The target was a TonB C-terminal domain-containing protein from a Verrucomicrobiota bacterium.

Target sequence: MSQCLVDRGFAALSLITTLLLCGCSSPNLAIEANPMPEKQVATYMTSVTPSSAYDTPPKFLKGYAPFFPAMEAKRRHWGYAVVEFSVRADGATSDIRPIIATAYSFAEEAMYAVQNWRFAPARKHDQPVLVRMRLPFTFRS

Starting minibinder: MVKVKVKSVKEAREFLKDMGAEGFLKNQKEIFDQVREMGDKEILEVFEQYKEPAEQMEDWFENGKINIL

All structures and effects on binding described here were computed predictions, not measurements.

The first variant was V46F+W60Y+L69I. In the binder's third helix, V46 had no steady contact and W60 lay against target L135, P136 and F137; L69, in the terminal strand, touched target M133 and R134. Predicted binding was stronger, and this variant became the template, the design on which further mutations were made. F46 reached target F67, Y60 hydrogen-bonded to the backbone of target P136, and I69 moved onto target T49, Y54 and P58. The added aromatic packing may have helped, though no mutation was isolated.

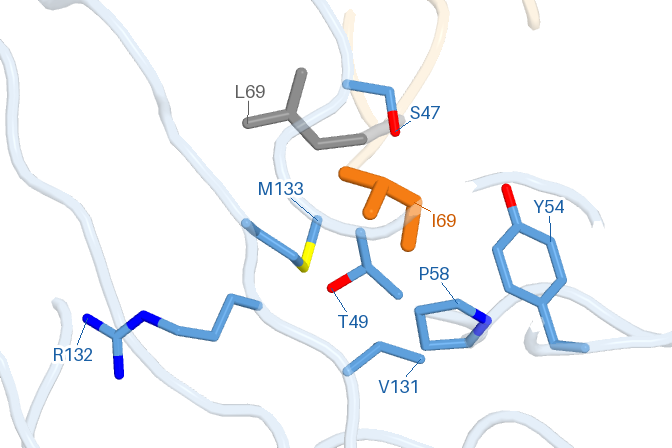
L69I near target T49, Y54, P58 and M133, with the old side chain gray, the new one orange and target residues blue. Only one of the repeated predictions is pictured each time, with dashes for its possible hydrogen bonds; the text counts only contacts that most of the models share.

F24Y+Q49F+E52S came next. Binder F24, in the second helix, had rested on target K62, G63, Y64 and N116. Binder Q49 had touched target F68 and S141, and binder E52 had formed a salt bridge with target R140. The variant scored far below the template and was dropped. No reliable binding mode emerged, leaving the cause uncertain.

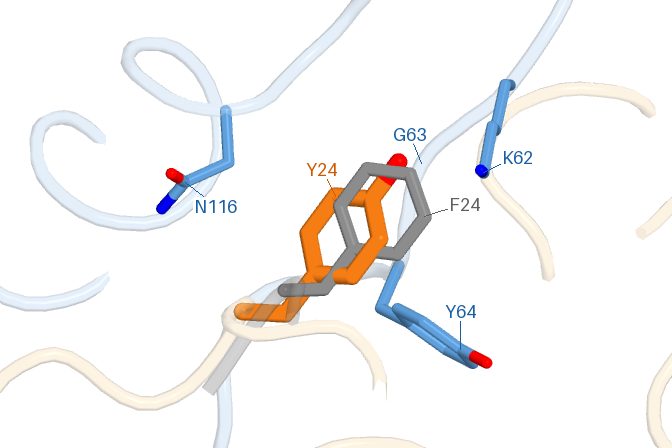
F24Y beside target K62, G63, Y64 and N116.

Y50E+P53R+M57A altered the third helix. Binder Y50 had covered target A65 to F67 and hydrogen-bonded to the A65 backbone, P53 had touched target P66, and M57 had nestled among target F60, Y64, A65, W117 and F137. The combination was predicted to destabilize the complex severely. The binder could not be placed with confidence, plausibly because two charges and a small alanine suited this nonpolar surface poorly.

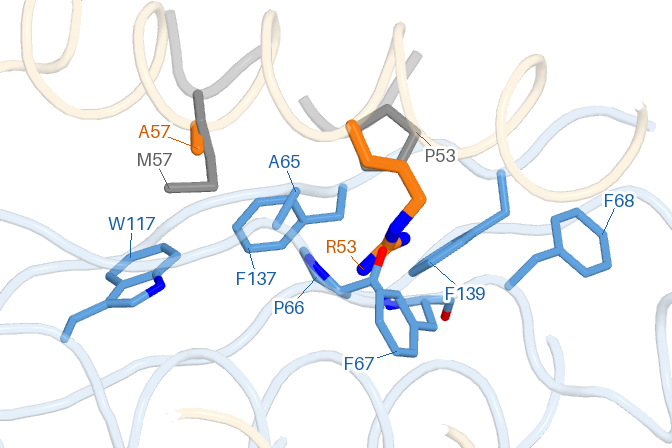
M57A and P53R, superposed on the template's pose, near target P66, W117 and F137.

M57T+F61H+I69L changed the same methionine, the strand's I69, and binder F61, which had contacted target F60, W117, F119, M133 and L135. It was computed to be highly unfavorable, with no dependable pose. Smaller, more polar residues at binder positions 57 and 61 probably filled the target's aromatic patch less well.

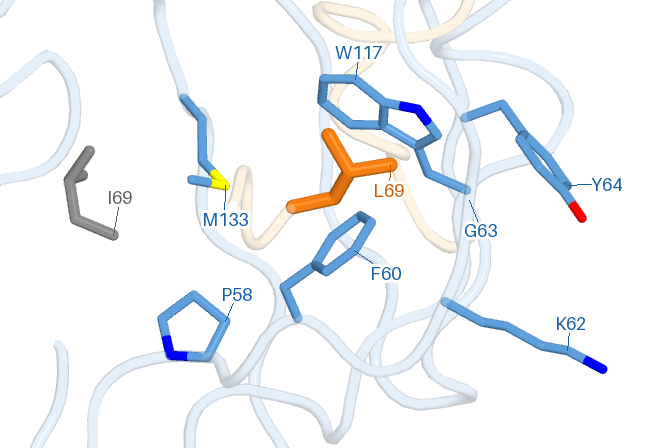
I69L, superposed on the template's pose, near target P58, F60 and M133.

In E22F+Q56V+I69L, binder E22 had hydrogen-bonded to target Y64, Q56 had touched target F137 and hydrogen-bonded to T138, and I69 had lain by target T49, Y54 and P58. Predicted binding was much weaker, and the template stayed. The pose was unresolved, though valine's short, branched side chain may have fitted helical position 56 poorly.

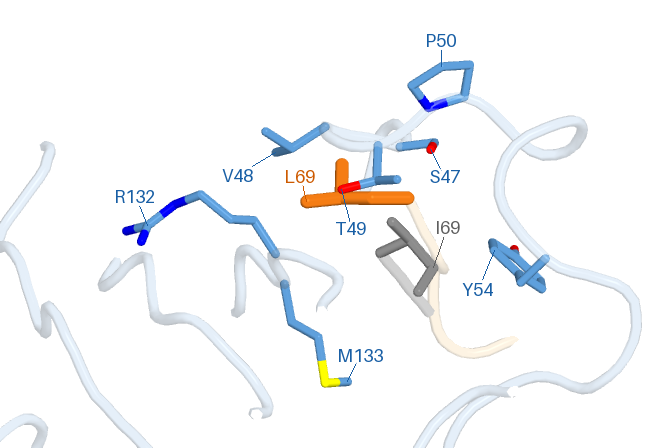
I69L, superposed on the template's pose, near target T49, Y54 and M133.

F46V+Q49L+E52S+I66L replaced binder residues that had touched, respectively, target F67, F68 and S141, T138 and R140, and M45. This variant fell far below the template in score and gave no trustworthy complex. Removing the ring at binder position 46 may have contributed, as may E52S, which had now appeared in two heavy losses.

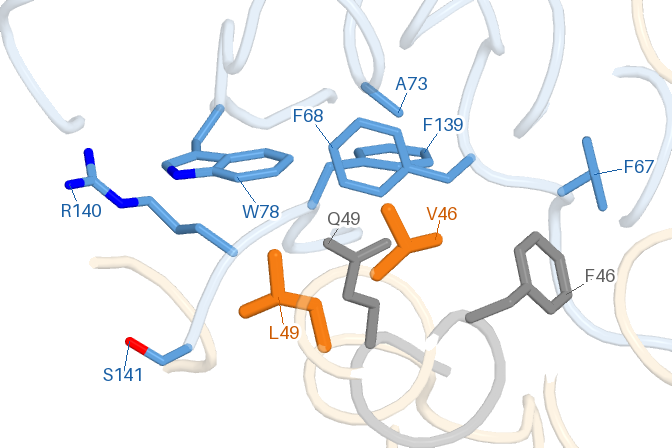
Q49L and F46V near target F67, F68 and S141.

Q49L+P53N+Y60W+N67L followed. Binder Q49 had contacted target F68 and S141, P53 target P66, and Y60 target M45, L135 and P136, while strand residue N67 had no regular partner. The set was predicted to stabilize the complex and became the template. L49 kept the glutamine's partners, N53 hydrogen-bonded to the backbone of target P66, W60 regained target F137, and L67 reached target M45. Replacing a mid-helix proline may also have steadied the binder. Binder E52 lost its salt bridge, so that pairing was apparently dispensable.

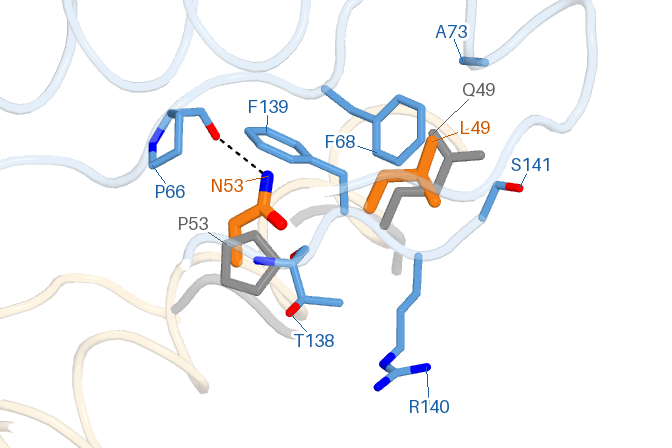
P53N and Q49L near target P66, F68, F139 and S141.

The single mutation K41P changed a third-helix residue with no steady target contact. Predicted binding was much stronger, and the proline was carried forward. P41 had no steady contact either, but the binder's first helix changed partners: R13 met target F67 and formed a salt bridge with E109, and K17 reached target Y64, while F15 and M19 lost contacts. Proline often suits a helix's first turn, and here it may have adjusted how the helices sat together.

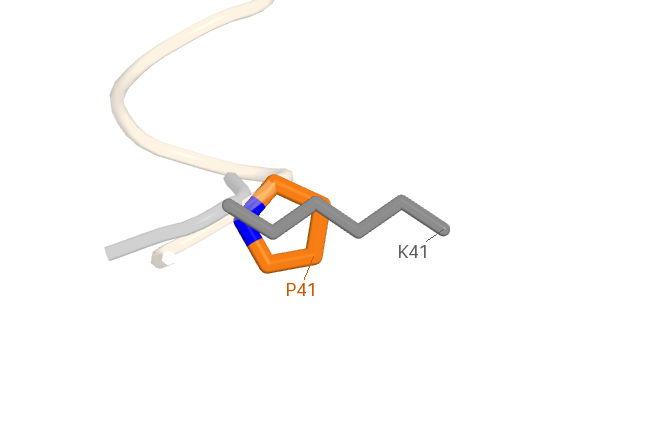
K41P, with no target residue close enough to be drawn.

R13K then altered the binder arginine that touched target F67 and E109. The variant scored about level with the template and was not kept. K13 still lay against F67 but formed no salt bridge, suggesting that this charge pair added little.

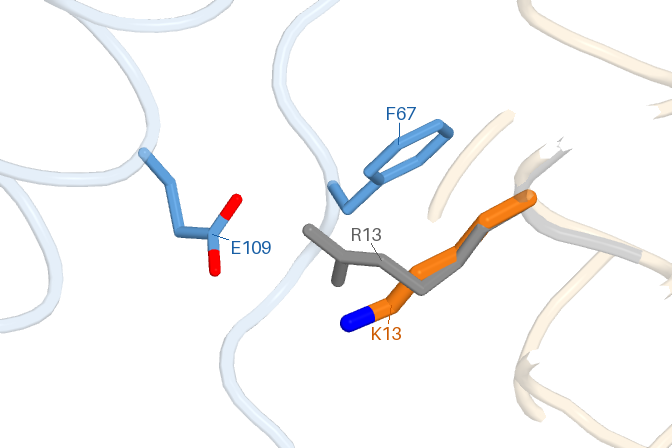
R13K beside target F67 and E109.

In L49R+D59E+I66L+L67N, binder L49 had contacted target F68 and S141, D59 had no steady partner, I66 had grazed target L135, and L67 had brushed target M45 and M133. Predicted binding was essentially unchanged, so the template remained. R49 retained target F68 and hydrogen-bonded to S141, but approached the like charge of target R76. L66 met target M133, and N67 made a backbone hydrogen bond with target R134. Gains and costs may have cancelled.

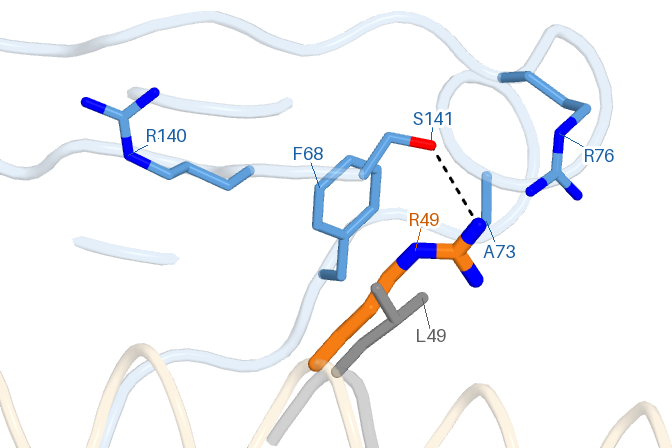
L49R among target F68, A73, R76 and S141.

N53Y+A54Y+F61V again changed the third helix. Binder N53 had bonded to the backbone of target P66, A54 had lightly touched target A65, and F61 had sat against target F60, W117 and F119. The combination was computed to be strongly unfavorable and yielded no credible pose. Two tyrosines may have crowded the target loop while valine left the aromatic patch underfilled.

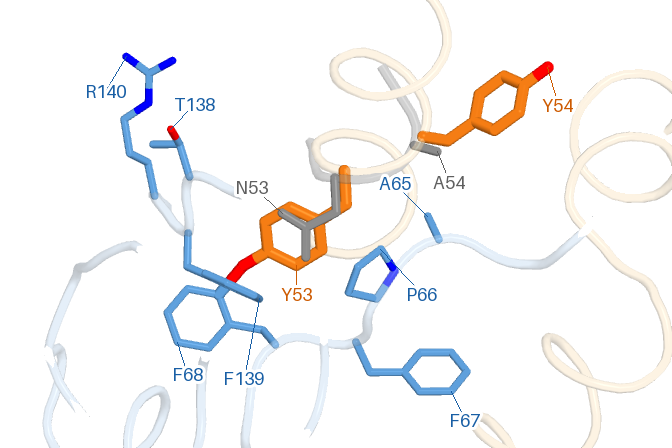
N53Y and A54Y near target A65, P66 and F139.

In L16Y+Y50M+Q56H, binder L16 of the first helix had touched target F67, Y50 target A65 and F67, and Q56 target F137 and T138. The variant scored far below the template. Y16 spread across target Y64, A65 and F67, but M50 and H56 lost their predecessors' hydrogen bonds to the target backbone, and H56 left F137. A salt bridge between binder E45 and target R76 also disappeared. The extra packing apparently could not compensate.

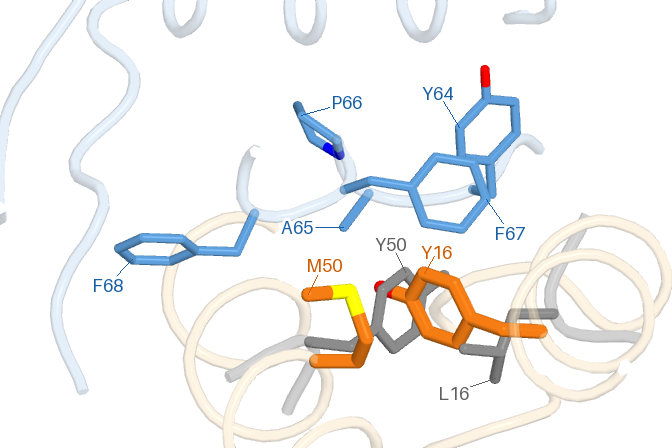
Y50M and L16Y beside target Y64, A65, F67 and F68.

I68M changed a binder strand residue that had only skimmed target Y54, P58, R132 and M133. It was computed to be roughly neutral and was not adopted. M68 made no lasting contact, consistent with a peripheral position.

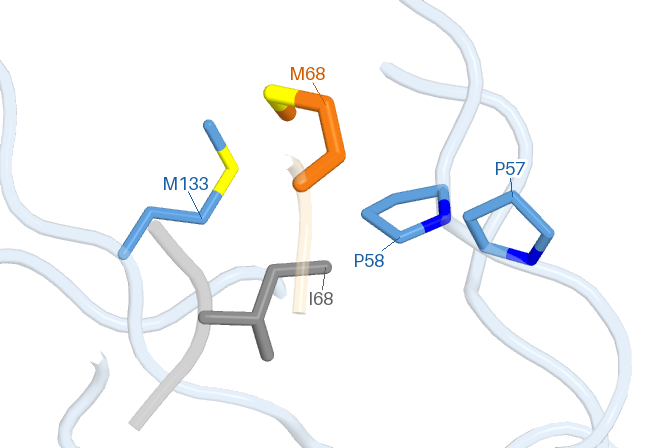
I68M near target P57, P58 and M133, with the old binder superposed on the new pose.

Q56M replaced the binder glutamine that lay along target F137 and T138 and bonded to the T138 backbone. Predicted binding was about the same, and the glutamine stayed. M56 kept both packing partners without the hydrogen bond. A long, flexible side chain thus seemed sufficient, which also fitted the losses in variants carrying valine or histidine here.

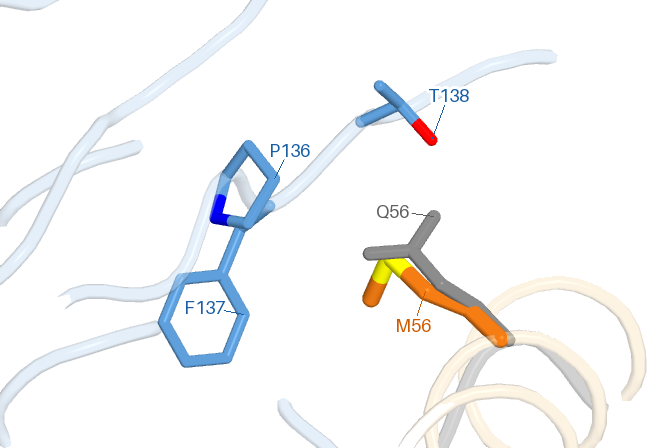
Q56M beside target P136, F137 and T138.

In L16F+E45N+Y50F+F61Y, binder L16 had touched target F67, E45 had paired with target R76, Y50 had bonded to the backbone of target A65, and F61 had contacted target F60, W117 and F119. These mutations were predicted to destabilize the complex greatly. F16 kept its partner, but N45 lost the salt bridge, F50 lacked the hydrogen-bonding hydroxyl, and Y61 retained only target F60. Any of these losses could have mattered.

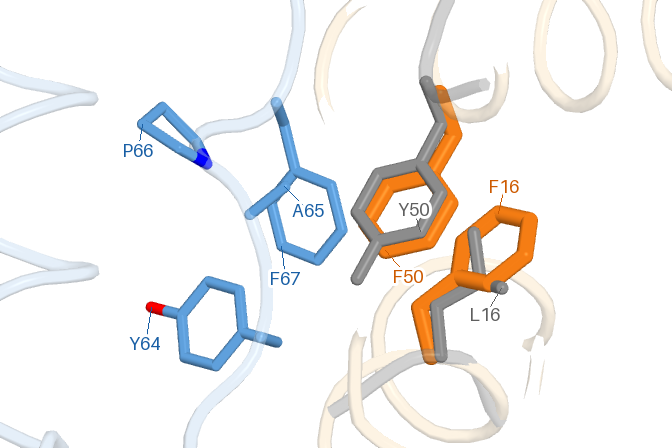
Y50F and L16F beside target Y64, A65 and F67.

R13W+L49V+Q56V+I69E replaced binder residues that had contacted, respectively, target F67 and E109, F68 and S141, F137 and T138, and R132. Predicted binding was far weaker, and no convincing pose was found. Two branched valines may have strained the third helix, but there were no contacts to settle the cause.

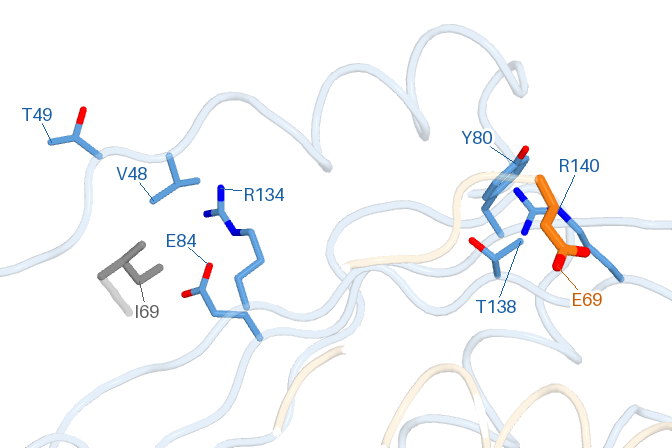
I69E, superposed on the template's pose, near target V48, T49 and R134.

The best design overall was the template established by K41P. It carried K41P+V46F+Q49L+P53N+N67L+L69I, scored far above the starting binder and had a confidently predicted interface.

Final sequence: MVKVKVKSVKEAREFLKDMGAEGFLKNQKEIFDQVREMGDPEILEFFELYKENAEQMEDWFENGKILII

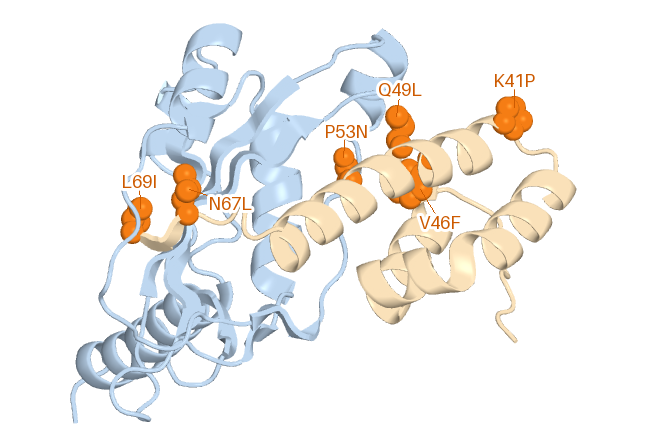
The final complex, with the target pale blue, the binder pale orange and side chains that differ from the start as orange spheres.

The predictions favored a binder whose third helix covered the target's aromatic surface with large nonpolar side chains: M57 and F61 against target F60 and W117, W60 along target L135 to F137, and F46 on target F67, supported by L16 from the first helix. They also favored hydrogen bonds to exposed target backbone, from binder Y50 to A65 and from binder N53 to P66. Binder position 56 accepted glutamine or methionine, position 49 leucine or arginine, and position 13 either arginine or lysine, while the terminal strand tolerated several changes. Away from the contact surface, proline at binder position 41 gave the clearest predicted gain.

The changes to avoid were smaller or more polar residues at binder positions 57 and 61, loss of the tyrosine at 50, bulky residues at 53 and 54, and valine at 56. Each appeared only alongside other mutations, so these cautions remained inferences from the predictions.